# Mutating a minibinder against a 4VR domain protein

The target was a 4-vinyl reductase 4VR domain-containing protein from Methanobacteriales.

Target sequence: MEFGKIERPTIGRFVDVEFFRMIRFLPMEMLGERVDGLIYNGAKTATTDMEIDLDEIVAFFKEKKIGRVKILSTDPLRVKVDECVTCSGHPKVGRPLCHFEGGLLAGLLGSALGDDIDLKEVKCWGLGDRTCLFEEI

Starting binder: GVREISEEMRRELREALPSVKRLKKVLRKIVQNLINLRENATDPAEAAIYIKKFEAMIAIAMERLREYKRERERREGGGEEEDQ

Modelled complex:
Amino acid sequence: MEFGKIERPTIGRFVDVEFFRMIRFLPMEMLGERVDGLIYNGAKTATTDMEIDLDEIVAFFKEKKIGRVKILSTDPLRVKVDECVTCSGHPKVGRPLCHFEGGLLAGLLGSALGDDIDLKEVKCWGLGDRTCLFEEI
Amino acid sequence: GVREISEEMRRELREALPSVKRLKKVLRKIVQNLINLRENATDPAEAAIYIKKFEAMIAIAMERLREYKRERERREGGGEEEDQ
């Protein structure tokens, strides 16, 4: 996905996390939970062809301020994300929230490991946890 | 044990070097074995030896993957630069 040359010489490249969340949750507010799969699939598609190494995924999340990634296992994949941009600090709502991050990880890890990868978020602040945990399905 | 696993991973790495797809699959295995060793070792001196061996194999695999990426970029990117 191409966004042209970003021209923010004094404001910078980053936005407030609460403003990000207002935009991130707008589709769910408008259309309900059915958009979660679309968000996941869109993120996976956007990243599945990125040429990226395993250690670069961790750096990518940190540098883009998406979260702190720790790979707990590679077979099967188990991946922890702390300080997740979508869900860290979010109140419990009875469901996982990090569909965008799950899709990003699925696409990037699939590229890095040479497999078609899908992930399920099994821990999330939205579920009452204090971390995000994604497991390979 | 860990010595046999290390020998198998080294052989698989050597055999995988000519293929990006195979190299990524072997890398996945080596990383898992490193994680397993760090979490489950009962002999710290032995673990330290094999941790270093797995780390070296990972470095080799990643450097080879970066070489493949640079080779592809030269062929594709060279076309773009030559057009100018």

All structures and binding outcomes here were predicted by a computer model, not measured.

## Trial 1: isoleucine 60 to tyrosine

Ile60, in the binder's third helix, became tyrosine. Its original contacts were unknown, because the starting design could not be placed reliably on the target. Predicted affinity hardly moved. The variant's placement was also uncertain, and the starting design remained the reference, the best design so far.

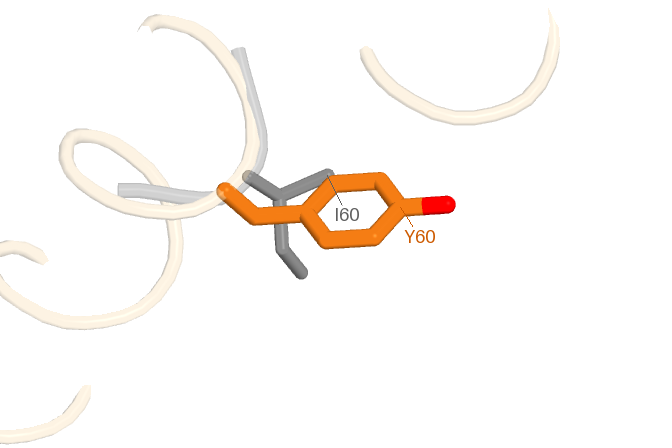
Isoleucine 60 to tyrosine, with no target residue near enough to draw; close-ups show the old side chain in gray, the new in orange and target residues in blue. These views use one predicted model apiece and draw its polar contacts as dashes; the text goes by what most predictions agree on, which may be fewer bonds.

## Trial 2: lysine 25 to threonine

In the binder's second helix, Lys25, whose contacts were likewise unknown, was changed to threonine. This was predicted to boost binding, and the variant became the reference. The binder now took up a definite position, yet Thr25 made no consistent contact with the target, so its contacts did not explain the gain.

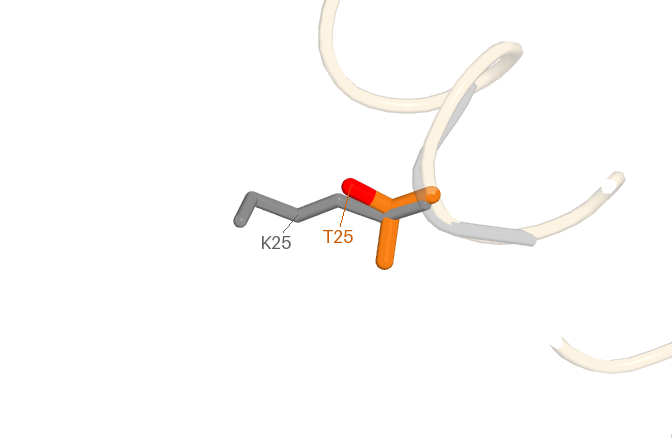
Lysine 25 to threonine, with the two binders overlaid and no target residue within drawing range.

## Trial 3: leucine 27 to arginine

The binder's Leu27, which rested against the target's Leu113 from the second helix, was replaced with arginine. Predicted affinity decreased sharply, and the model no longer found a reliable arrangement for the pair. A long, charged side chain was probably a poor substitute in a hydrophobic contact between two leucines.

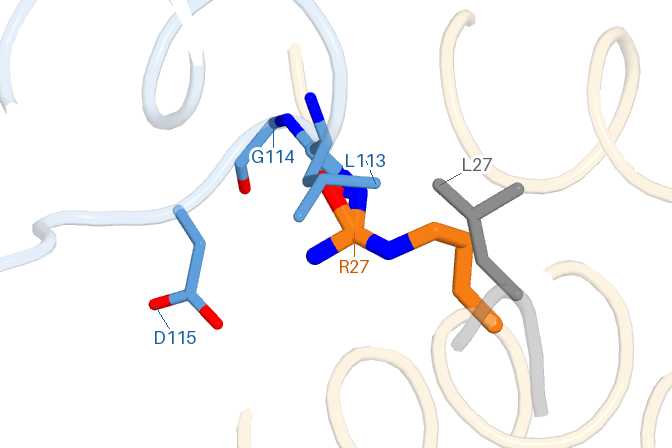
Leucine 27 to arginine, beside the target's Leu113, Gly114 and Asp115.

## Trial 4: lysine 24 to arginine

Arginine replaced the second helix's Lys24, which lay against Asp115 in a target loop and formed a salt bridge with it. The variant was superior by the score and became the reference.

Arg24 kept both interactions and added a hydrogen bond to the backbone of the target's Gly114. Its guanidinium group offers several hydrogen bond donors, which likely let it engage the acid and the neighboring backbone together.

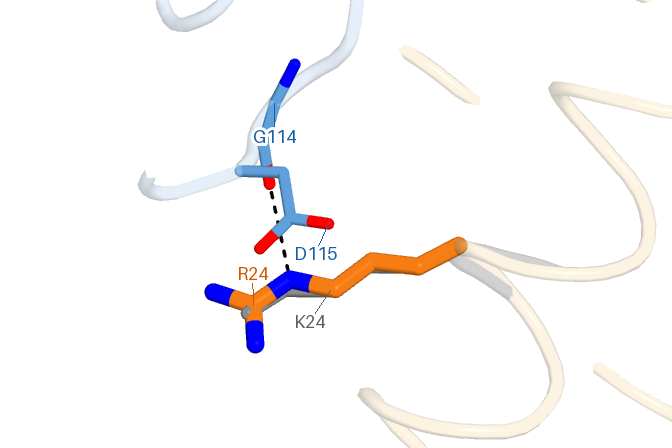
Lysine 24 to arginine, with the target's Gly114 and Asp115.

## Trial 5: glutamate 39 to lysine

Farther along that helix, Glu39, which only grazed Lys70 on a target strand, was switched to lysine. The mutation was expected to hurt and was dropped. Lys39 had no lasting target contact, perhaps because reversing the charge turned a weak attraction to Lys70 into repulsion.

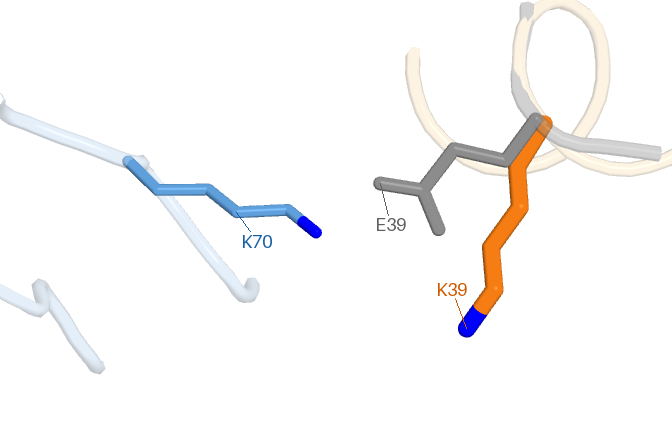
Glutamate 39 to lysine, near the target's Lys70.

## Trial 6: isoleucine 35 to tryptophan

The binder's Ile35, in light contact with the target's Ile71, Leu72 and Thr74, became tryptophan. The result was far inferior by the score, with no dependable placement. Light contact need not mean spare room, and the bulky indole ring may not have fitted against this stretch of strand and loop.

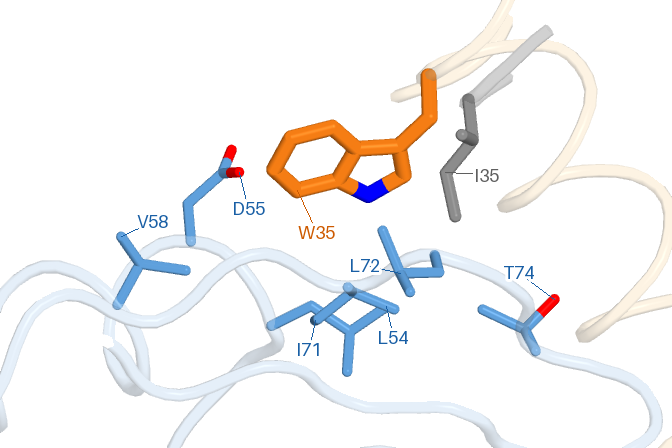
Isoleucine 35 to tryptophan, among target residues including Leu54, Ile71, Leu72 and Thr74.

## Trial 7: arginine 28 to histidine

Histidine took the place of Arg28 in the binder's second helix. That arginine formed salt bridges with the target's Asp115 and Glu136, leaned on Thr74 and hydrogen bonded to it through its own backbone.

The swap was predicted to diminish binding greatly, and the binder's position became uncertain. Shorter and mostly neutral, histidine presumably could not bridge the two acids.

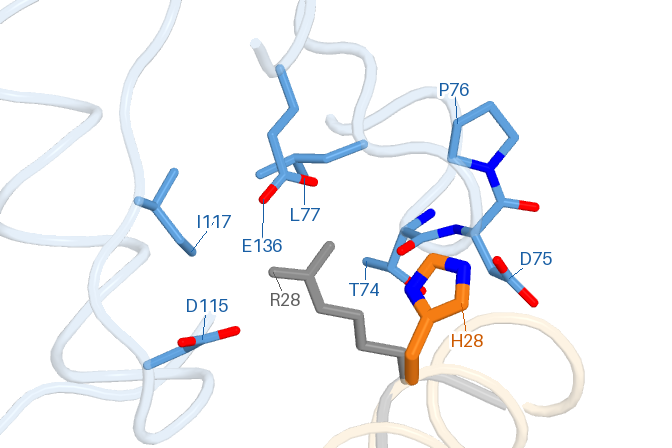
Arginine 28 to histidine in overlay, with target residues including Thr74, Asp115 and Glu136.

## Trial 8: leucine 27 to phenylalanine

Leu27, the binder's partner for the target's Leu113, was changed to phenylalanine. Predicted affinity fell steeply, and no trustworthy complex emerged. Since phenylalanine is also hydrophobic, the loss suggested that size and shape mattered here, with a rigid ring fitting less well than a branched chain.

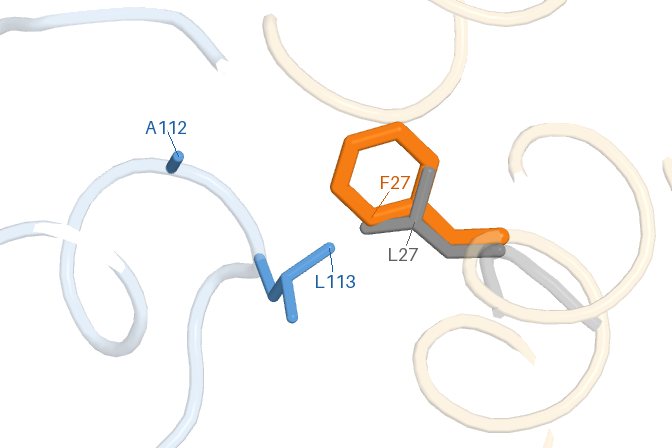
Leucine 27 to phenylalanine, next to the target's Ala112 and Leu113.

## Trial 9: methionine 62 to glutamine

Glutamine replaced Met62, which reached from the binder's third helix to Ala112, Leu113 and Gly114 at the end of a target helix. Predicted affinity increased, making this the new reference.

Gln62 traded that packing for a hydrogen bond to the backbone of Ala112. Helix ends expose carbonyl groups, which may explain why an amide suited the spot. Other contacts shifted too. The binder's Arg28 gained a hydrogen bond to the target's Thr74 backbone, and its Leu65 met Gly114, while its Gln32 lost a hydrogen bond to the target's Asp75 backbone. The binder's Glu55 also ended up near the target's Asp55.

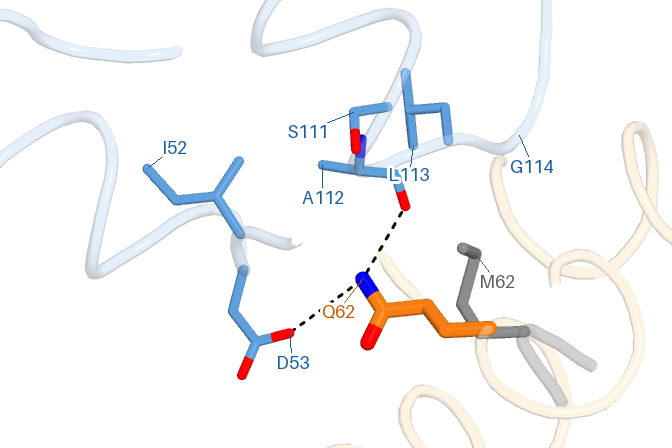
Methionine 62 to glutamine, with target residues including Ala112, Leu113 and Gly114.

## Trial 10: arginine 24 to alanine

The binder's Arg24, which engaged the target's Asp115 and the Gly114 backbone, became alanine. This was expected to hurt badly. The model could not settle on a binding position, plausibly because a methyl group supplies neither the salt bridge nor the hydrogen bond.

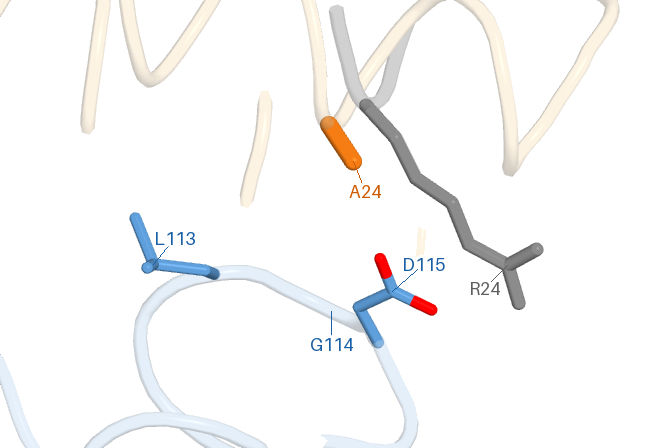
Arginine 24 to alanine, overlaid beside the target's Leu113, Gly114 and Asp115.

## Trial 11: glutamate 55 to lysine

Glu55, on the binder's third helix and close to Asp55 in a target helix, was mutated to lysine. The change was expected to help and was carried into the reference.

Lys55 formed a salt bridge with Asp55, so the gain probably came from turning repulsion into attraction. The binder also picked up packing between its Arg28 and the target's Asp75, and between its Ile35 and the target's Ile71.

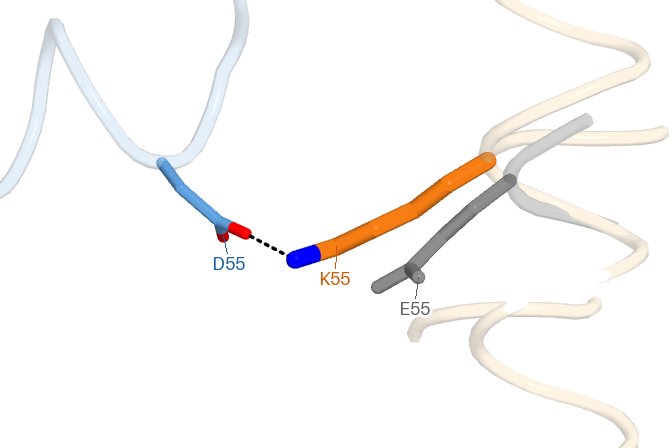
Glutamate 55 to lysine, with the target's Asp55.

## Trial 12: leucine 27 to glutamate

Glutamate was substituted for the binder's Leu27, still nestled against the target's Leu113. By the score this was far inferior, and the complex was poorly defined. Burying a carboxylate against leucine is likely costly. Together with arginine and phenylalanine, it pointed to a site suited to a nonpolar side chain of moderate size.

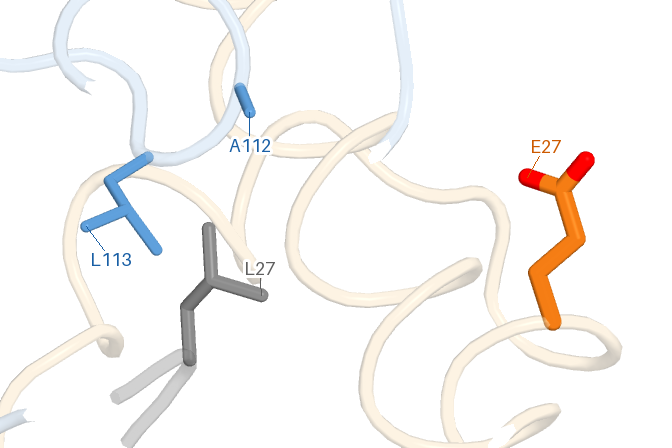
Leucine 27 to glutamate, overlaid near the target's Ala112 and Leu113.

## Trial 13: arginine 24 to histidine

The binder's Arg24, in contact with the target's Gly114 and Asp115, was exchanged for histidine. A large decrease in predicted affinity followed.

His24 still hydrogen bonded to the Gly114 backbone and touched Asp115, but the salt bridge was gone. So was the packing against Gly114, and that between the binder's Arg28 and the target's Asp75. The hydrogen bond was apparently not enough without a positive charge.

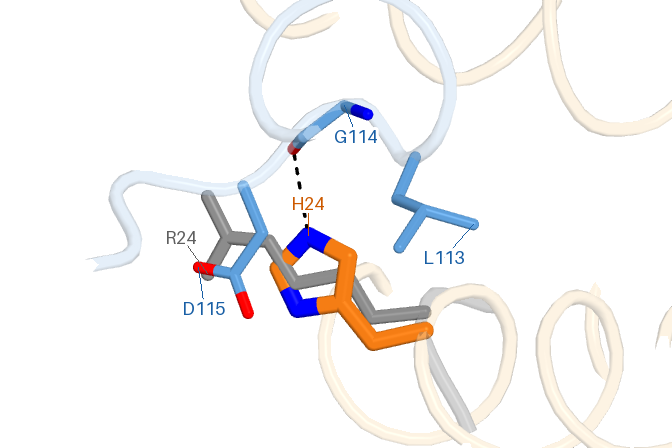
Arginine 24 to histidine, with the target's Leu113, Gly114 and Asp115.

## Trial 14: arginine 28 to isoleucine

Isoleucine replaced the binder's Arg28, which by now touched the target's Thr74, Asp75 and Leu113 while bridging Asp115 and Glu136. The mutation was predicted to diminish binding severely.

The binder shifted, with Ile28 lying against the target's Leu54 and Thr74. Its Arg24 lost the Gly114 hydrogen bond and Asp115 packing, and instead met the target's Leu113 and Glu136. Its Lys21 paired with the target's Asp75, and its Leu27 parted from Leu113. The rearrangement suggested that Arg28's polar contacts had held the helix in register.

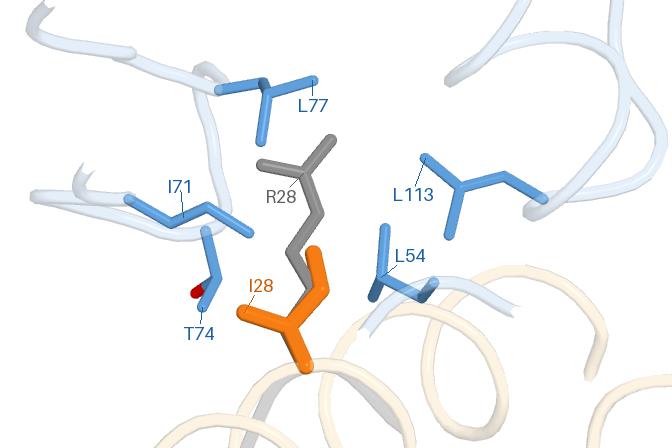
Arginine 28 to isoleucine in overlay, with target residues including Leu54, Thr74 and Leu113.

## Trial 15: lysine 69 to arginine

Lys69, on the binder's third helix and paired with Asp49 in a target loop, became arginine. Predicted binding was essentially unchanged, so the reference kept lysine. Arg69 made the same salt bridge, implying that either positive side chain could serve.

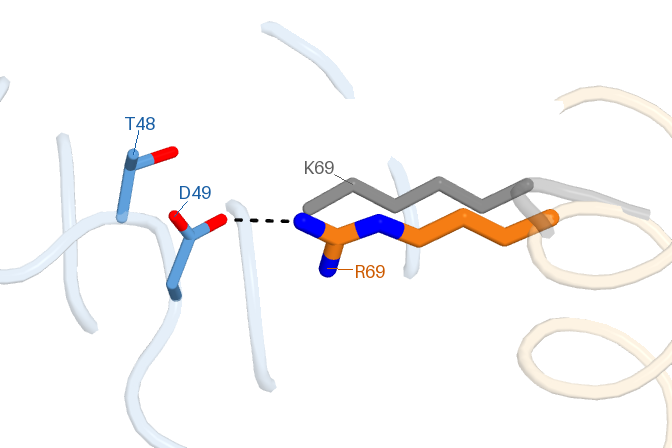
Lysine 69 to arginine, beside the target's Thr48 and Asp49.

## Trial 16: arginine 38 to methionine

Methionine was put in place of Arg38, which formed a salt bridge from the binder's second helix to the target's Asp55. This was expected to hurt considerably, and the variant could not be positioned with confidence. Methionine is long but uncharged, so the bridge seemed to matter even with the binder's Lys55 available to the same acid.

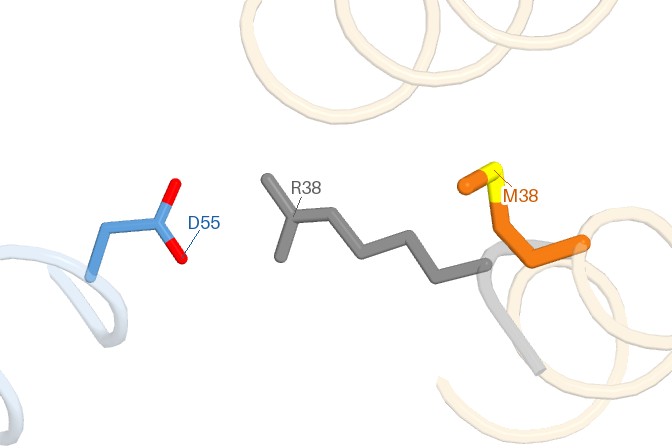
Arginine 38 to methionine, overlaid near the target's Asp55.

## Trial 17: arginine 24 to methionine

The binder's Arg24, with its salt bridge to the target's Asp115 and hydrogen bond to Gly114, was changed to methionine. Predicted affinity dropped a long way.

Met24 lay against both residues but made neither polar interaction. The binder's Arg66 gained a salt bridge to the target's Glu51, while its Arg28 and Leu65 lost their packing with the target's Asp75 and Gly114, respectively. As with alanine and histidine, the missing charge was the likeliest cause.

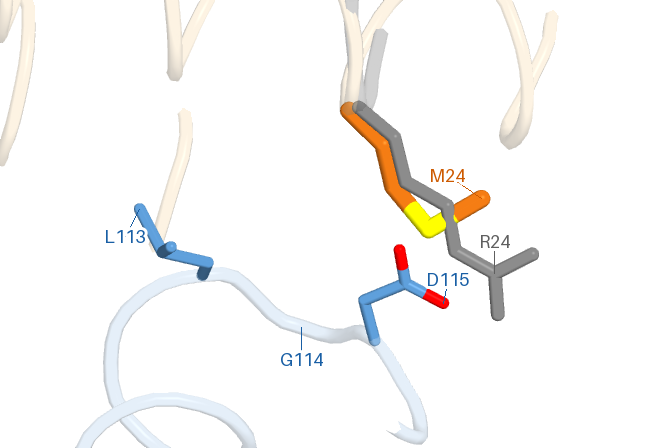
Arginine 24 to methionine, alongside the target's Leu113, Gly114 and Asp115.

## What this target wants from a binder

The best design came from trial 11 and was far superior to the start by the score. It combined lysine 24 to arginine, lysine 25 to threonine, glutamate 55 to lysine and methionine 62 to glutamine.

Final binder: GVREISEEMRRELREALPSVKRLRTVLRKIVQNLINLRENATDPAEAAIYIKKFKAMIAIAQERLREYKRERERREGGGEEEDQ

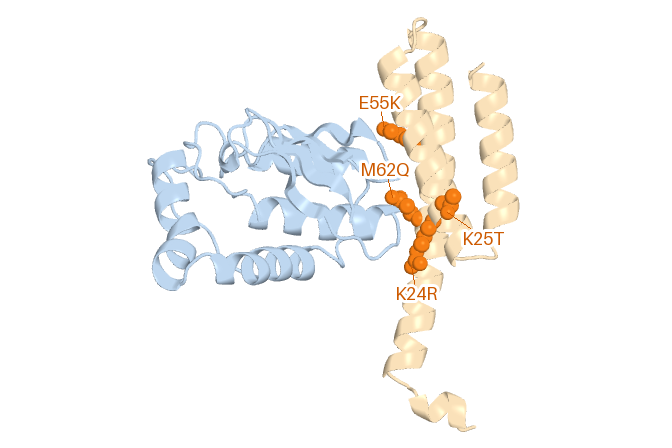
The final complex, with the target in pale blue, the binder in pale orange and side chains that differ from the start as orange spheres.

The predictions favored long, positive side chains facing the target's acids: arginine at binder position 24 for Asp115, arginine at 28 for Asp115 and Glu136, and arginine at 38 with lysine at 55 for Asp55. At 69, lysine and arginine served Asp49 about equally. Charge preference was local, however, since position 39 faced the target's Lys70 and did better as glutamate.

Among these charges, the model preferred branched hydrophobic residues, with leucine at 27 against the target's Leu113 and isoleucine at 35 against its Ile71. It also favored glutamine at 62, hydrogen bonded to the target's backbone, and threonine at 25, for reasons the contacts left open. The predictions argued against removing the positive charge at 24, 28 or 38, putting either charge at 27, or placing bulky aromatic rings at 27 or 35.